Client: A phenylalanine on a helix marks the site on my target, a bacterial DUF985 domain-containing protein.

The target sequence is: MDTKEDIIKKLGLLPLPGEGGYYRETYRSGATVDAKSVGIDAEGRRSVGTAIFYLVGPDEFSALHRLKTDELFHFYAGDPVEMLQISEDGTVKKVLLGPDVLSGHEPQVLVQAGVWQGTRLQGRGSWALLGTTMAPGFEFSDFELGARKALTARYPKLTADIERFTRSE

My starting nanobody is: EVQLVESGGGLVQPGGSLRLSCAASGFTFIVLYDSWVRQAPGKGLEWIGRIFEFGTTDYNPSLKSLVTISRDNSKNTLYLQMNSLRAEDTATYYCARLVFGDGKFFEIWGQGTTVTVSS

Backbone model:
């Protein structure tokens, strides 16, 4: 089994501030659309689509964050990943991303725009390599990290879940 | 408080070389990458390239053979080396820094420095 460090080196992955984990954008469509014309509450244009690799190991996780466009997760390799989704109204969805479809893993998962999302390795996994595709494509200006205090104040019944997917400041 | 200031622009002859500098000050945010972007008179913005925290570079393929981006972390200064300049390289050159702070990413831009390539 390859190590997390071997995969980072092989794929040229970079650390992702705020969220955590490691990423590299591998595709960005040259075609663009005006953000407001496709219902995004933002100025400017967006690529029609983007794709990244995303890697998470045992010493980090993808902290709760939200984006202004839909994100589709793809499981590529490694150990299963827990995903937490929190809708604006407080509805929770918990998903296990992984390769074993017949055992209840989901190899492909949608996170709709505006949904708070976080991911971490299940249990004592060594690493997970995911991909994400976004349409319209990703822009850093669309990213918002969830602050633990604000999220627990907004969703007090979800405090334990939020604490597992945020960092104390 | 945070500031990027470009320098090194001016008049240069065709075929010449020029190194632009971008001095950063006042930054307490986490830096993801720095970029160079240019705008020729009457044209839109053209991305030149970027340099990441660990020194990896990524260039506009059409400019890759003509430019080199580097950074001196001890001086907090970003550089753009340009070679074999042509009249079409006449533009205002900007540096930009993508940072993370207060839960968000945002770009901070310099004021630009003008390069004119002419005999």
């Amino acid at each position: 089994m390859d190590t997390k460090e071997d995969i980072i080196k092989k794929l040229g992955l970079l650390p992702l501030p705020g969220e955590g984990g490691y990423y590299r954008e591998t595709y960005r469509s040259g075609a663009t659309v005006d953000a407001k014309s496709v219902g995004i509450d933002a100025e400017g244009r967006r690529s029609v689509g983007t794709a990244i690799f995303y890697l998470v190991g045992p010493d980090e996780f993808s902290a709760l964050h939200r984006l202004k466009t839909d994100e589709l997760f793809h499981f590529y390799a490694g150990d299963p990943v827990e995903m937490l989704q929190i809708s604006e109204d407080g509805t929770v969805k918990k998903v296990l991303l992984g390769p074993d479809v017949l055992s209840g893993h989901e190899p492909q998962v949608l996170v709709q725009a505006g949904v708070w999302q976080g991911t971490r390795l299940q249990g004592r996994g060594s690493w997970a390599l995911l991909g994400t595709t976004m349409a319209p494509g990703f822009e850093f200006s669309d990213f918002e990290l969830g602050a633990r205090k604000a999220l627990t104040a907004r969703y007090p019944k979800l405090t334990a879940d939020i604490e597992r997917f945020t960092r104390s400041e | 408080e945070v500031q990027l200031v470009e320098s090194g622009g001016g008049l240069v002859q065709p075929g010449g070389s020029l190194r632009l500098s971008c001095a950063a000050s006042g930054f307490t945010f986490i830096v993801l990458y720095d970029s160079w972007v240019r705008q020729a008179p009457g044209k839109g913005l053209e991305w030149i390239g970027r340099i990441f925290e660990f020194g990896t570079t990524d260039y506009n393929p059409s400019l890759k053979s003509l430019v080199t981006i580097s950074r001196d972390n001890s001086k907090n200064t970003l550089y753009l080396q340009m070679n074999s300049l042509r009249a079409e390289d006449t533009a205002t050159y900007y540096c930009a820094r993508l940072v993370f702070g207060d839960g968000k990413f945002f770009e901070i831009w310099g004021q630009g420095t003008t390069v004119t390539v002419s005999s």

Consultant: That is target F140, touched by binder L32 in CDR1 and L98 and F105 in CDR3. Every structure and binding change we discuss is a computational prediction, not an observation.

Client: Is the nanobody with I30T and G103Y a stronger binder?

Consultant: Yes, it is predicted to be stronger. In CDR1, T30 touches target P17 as isoleucine does. In CDR3, Y103 keeps glycine's backbone hydrogen bond to target L145 and adds packing against L145 and A147. Covering that nonpolar patch plausibly helps, though neither mutation is tested alone. Both enter the running best.

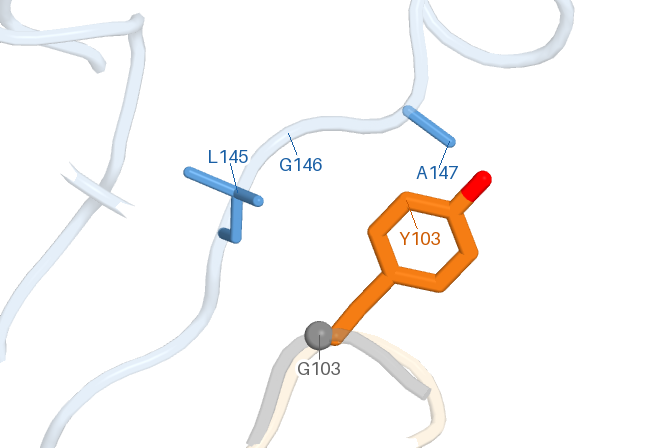
G103Y beside target L145, G146 and A147, with the old residue gray, the new orange and the target blue. Throughout, dashed lines are the polar contacts of just the one model drawn; the text follows the consensus of the predictions, so the two can differ.

Client: Tell me if F52R with E53P, in CDR2, compromises binding.

Consultant: Yes, predicted binding suffers badly. Beforehand, F52 rests on target L14 and E53 has no stable partner. The variant cannot be placed reliably, so its contacts offer no explanation.

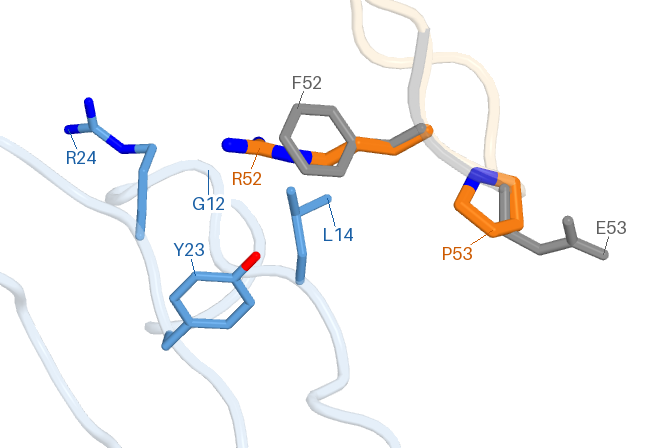
F52R and E53P, overlaid on the earlier pose, near target L14, Y23 and R24.

Client: Do F100L, Y103I, K104M and F105I compromise recognition?

Consultant: Yes, severely, in the model. Three CDR3 rings that cover target P17, F140, F143 and L145 become aliphatic, while the replaced K104 only grazes target F143. No dependable pose emerges, but greasy side chains may be poor substitutes for those rings.

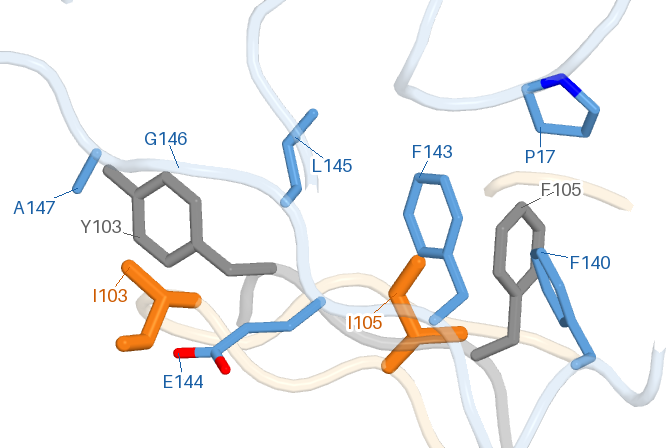
Y103I and F105I near target P17, F140, F143 and L145.

Client: Is binding worse or better with T30S, F52L, Y103L and F105Y?

Consultant: Much worse, by prediction. The original residues reach across target L14, P17, F140, F143 and L145. The variant's placement is uncertain, and no single mutation can be blamed.

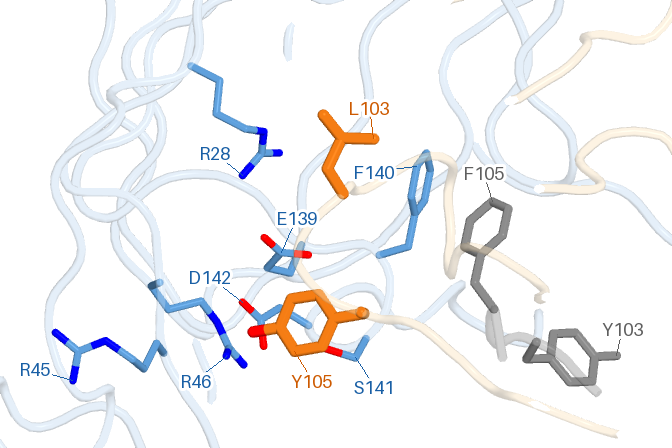
Y103L and F105Y, overlaid on the earlier pose, with target R28, E139 and F140.

Client: Up, down or flat after T30V and Y103E?

Consultant: Computed binding is far down. V30 still touches target P17. E103 keeps the backbone bond and packing with target L145 but loses A147. A carboxylate probably suits this nonpolar patch less than a ring does.

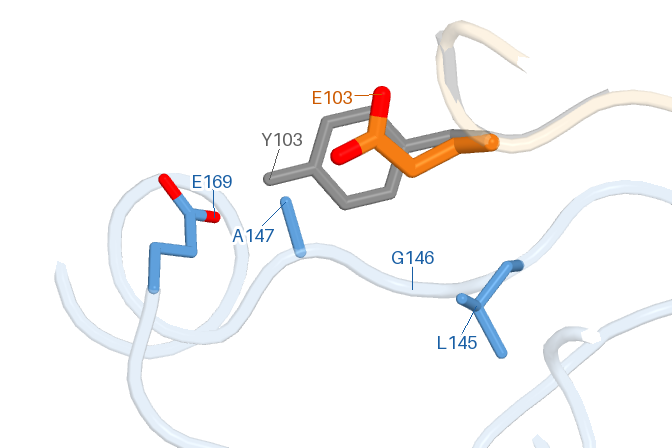
Y103E beside target L145, G146, A147 and E169.

Client: Is the E53P, F106T variant stronger?

Consultant: No, it is predicted to be far weaker. Neither position holds the target before or after, and binder Y33 gains contact with target F140. The contacts don't explain the loss.

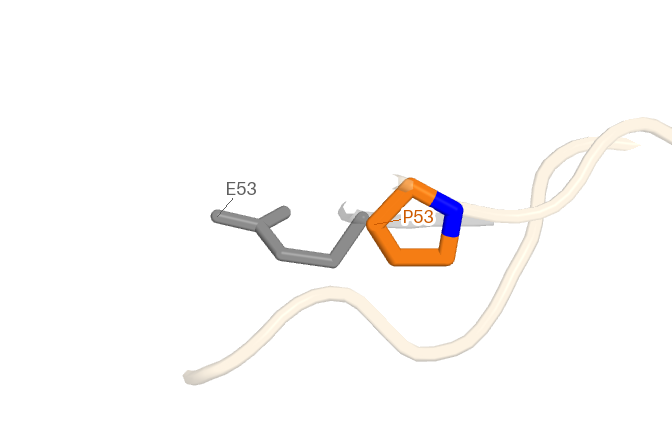
E53P, with no target residue close enough to draw.

Client: Tell me if F54G with F100A compromises binding.

Consultant: Yes, modelled binding falls steeply. G54 loses phenylalanine's contact with target P15. A100 retains target P17 but no longer reaches G18, F143 or L145. The lost packing likely outweighs a new contact between binder Y33 and target F140.

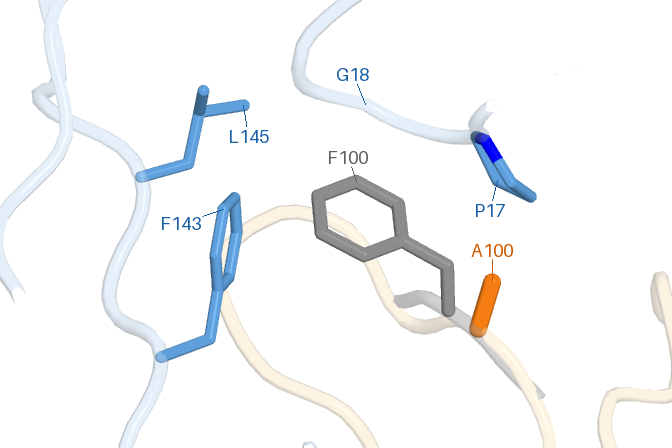
F100A with target P17, G18, F143 and L145.

Client: Do T30I, Y33E, D102G and F105Y compromise recognition?

Consultant: Yes, predicted recognition is far poorer. Beforehand, T30 touches target P17, Y33 skims target F140, D102 has no lasting partner, and F105 lies against target P17, F140 and F143. Without a trustworthy new pose, the cause stays open.

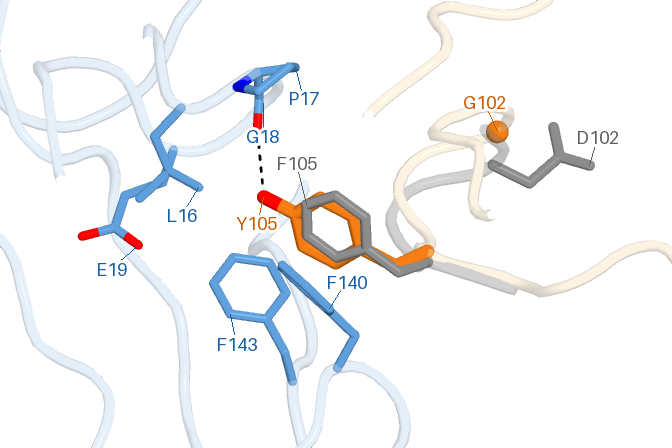
F105Y and D102G near target P17, E19, F140 and F143.

Client: Is binding worse or better with Y33E, F52R, E53P and E107K?

Consultant: Better, the model predicts, and all four join the running best. Position 52 leaves target L14; as arginine it lies against target R28 and forms a salt bridge with target E139, which binder R50 now bridges too. P53 gains target F140, binder F54 gains target L14 and Y23, and position 107 stays unengaged.

These gains apparently outweigh two like-charge pairings, binder E33 near target E139 and binder R52 near target R28. F52R and E53P fare badly as a pair earlier, so their effect seems to depend on the accompanying mutations.

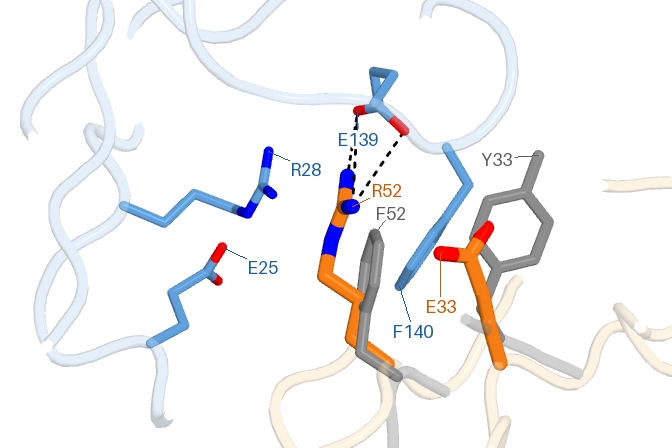
F52R and Y33E near target E25, R28, E139 and F140, with the old binder overlaid on the new pose.

Client: Up, down or flat after R52F, P53Q, F100Y and Y103G?

Consultant: Predicted binding is down. F52 keeps target R28 but forfeits the salt bridge. Q53 trades target F140 for L14 and a hydrogen bond to Y23. Y100 loses target F143 and L145, G103 disengages, and binder F105 leaves target P17. Any of these losses could contribute.

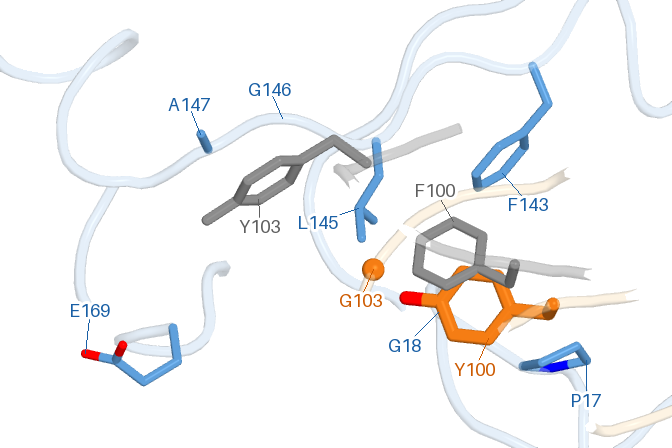
F100Y and Y103G with target P17, G18, F143, L145 and A147.

Client: Is the R52K, F105H variant stronger?

Consultant: No, it is expected to be much weaker. K52 bridges to target E25 instead of E139, so keeping the charge does not keep the partner. The more polar H105 retains target F140 and F143 but loses P17. Binder P53 also leaves target F140, and binder R50 approaches the like-charged target R28.

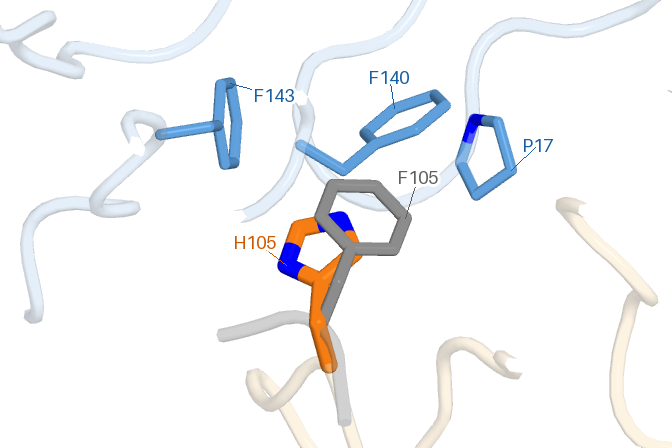
F105H beside target P17, F140 and F143.

Client: Tell me if T30I with Y103G compromises binding.

Consultant: Yes, heavily, by computation. I30 adds target P15 to P17, but G103 merely brushes target L145, losing the backbone bond and tyrosine's cover of L145, G146 and A147. That loss is a plausible cause, although binder D58 also nears the like-charged target E139.

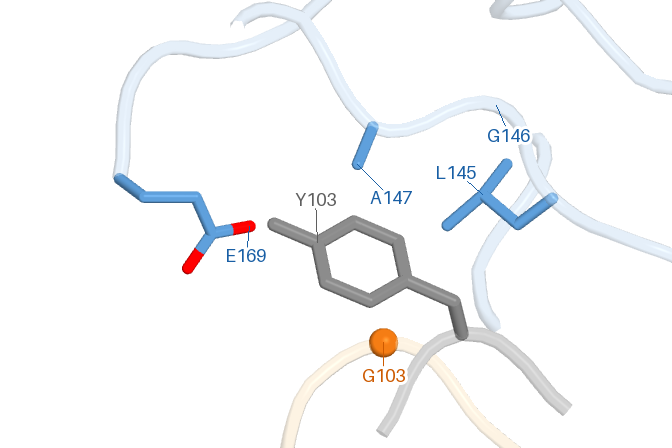
Y103G beside target L145, G146 and A147.

Client: Do F29D and V31P compromise recognition?

Consultant: No, predicted recognition improves, and both enter the running best. Neither position steadily contacts the target before or after, while binder T30 shifts from target P17 to L14. Proline may reshape CDR1, but the contacts don't establish why the pair helps.

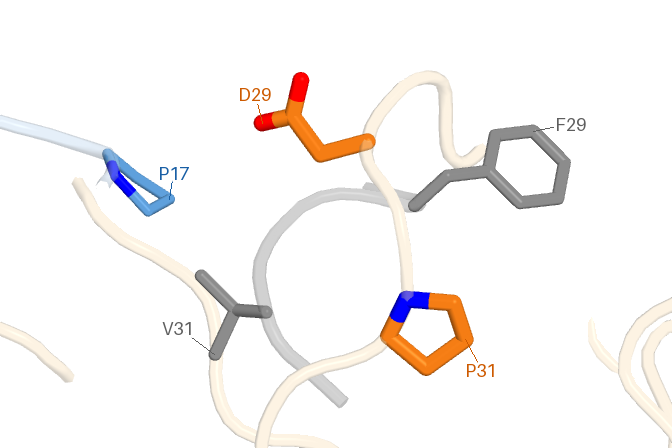
V31P and F29D with target P17.

Client: Is binding worse or better with T30I, R52F, P53M and Y103G?

Consultant: Worse, as modelled. I30 keeps target L14, and M53 swaps target F140 for L14 and Y23 as binder L32 picks up F140. F52 loses the bridge to target E139, and G103 retains only the backbone bond to target L145. The new packing apparently cannot repay those losses.

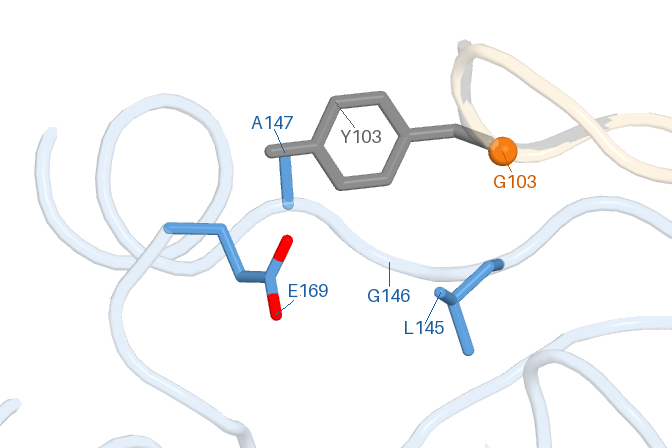
Y103G near target L145, A147 and E169.

Client: Up, down or flat after R50T and F105L?

Consultant: Sharply down, in the prediction. T50 loses arginine's bridge to target E139. L105 still touches target F140 and F143, and binder L32 and E33 gain F140, but binder Y103 loses its backbone bond to target L145. The missing polar links may matter, though the two mutations cannot be separated.

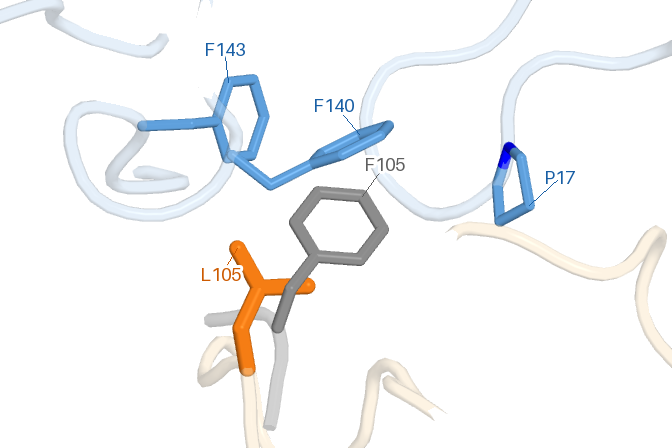
F105L beside target P17, F140 and F143.

Client: Is the F100Y, Y103G variant stronger?

Consultant: No, it is predicted to be weaker. Y100 holds target P17 and G18 but loses F143 and L145, while G103 gives up its bond and packing, just grazing target L145. Both changes uncover the same nonpolar patch, which probably explains the decline.

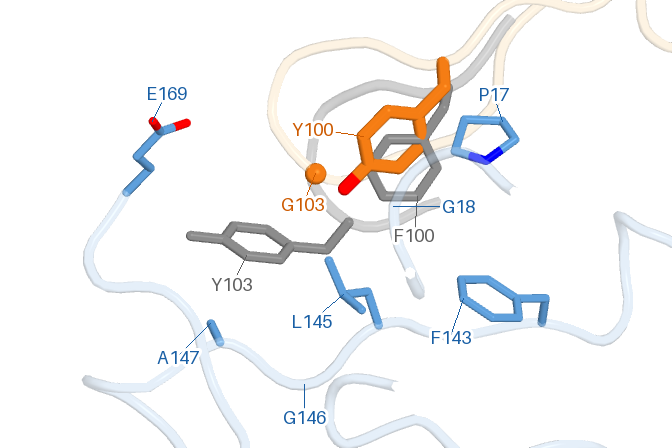
F100Y and Y103G near target P17, F143, L145 and A147.

Client: Which design is best overall?

Consultant: The one carrying F29D, I30T, V31P, Y33E, F52R, E53P, G103Y and E107K. It is predicted to bind far better than the start, with a confidently modelled interface.

Its sequence is: EVQLVESGGGLVQPGGSLRLSCAASGFTDTPLEDSWVRQAPGKGLEWIGRIRPFGTTDYNPSLKSLVTISRDNSKNTLYLQMNSLRAEDTATYYCARLVFGDYKFFKIWGQGTTVTVSS

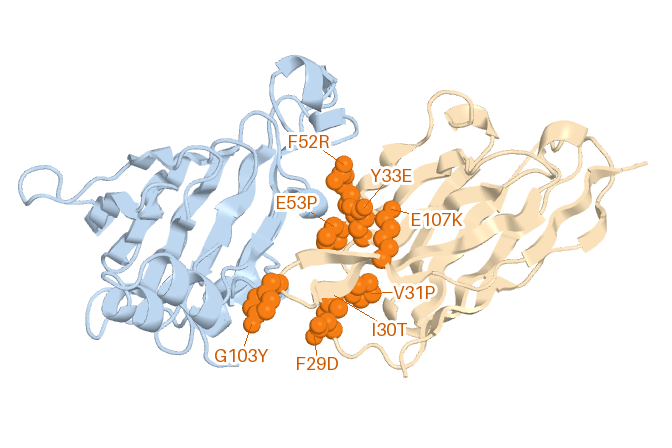
The final complex, with the target pale blue, the binder pale orange and side chains that differ from the start as orange spheres.

Client: What does this target want from a binder?

Consultant: The predictions favor an aromatic CDR3: F100 across target P17, G18, F143 and L145; F105 against target F140 and F143; and Y103 over target L145 to A147, with a backbone bond to L145. In CDR2, they favor R50 and R52 paired with target E139, P53 against target F140, and F54 on target L14, Y23 and R24. Binder T30, L32, L98 and K104 add packing on target L14, P17, F140 and E144, respectively.

They disfavor variants that strip those rings, put tyrosine at 100 or a more polar ring at 105, or give up either arginine. Every trial combines mutations, so these preferences are inferences, and R52 with P53 is favored only in designs that also carry E33 and K107.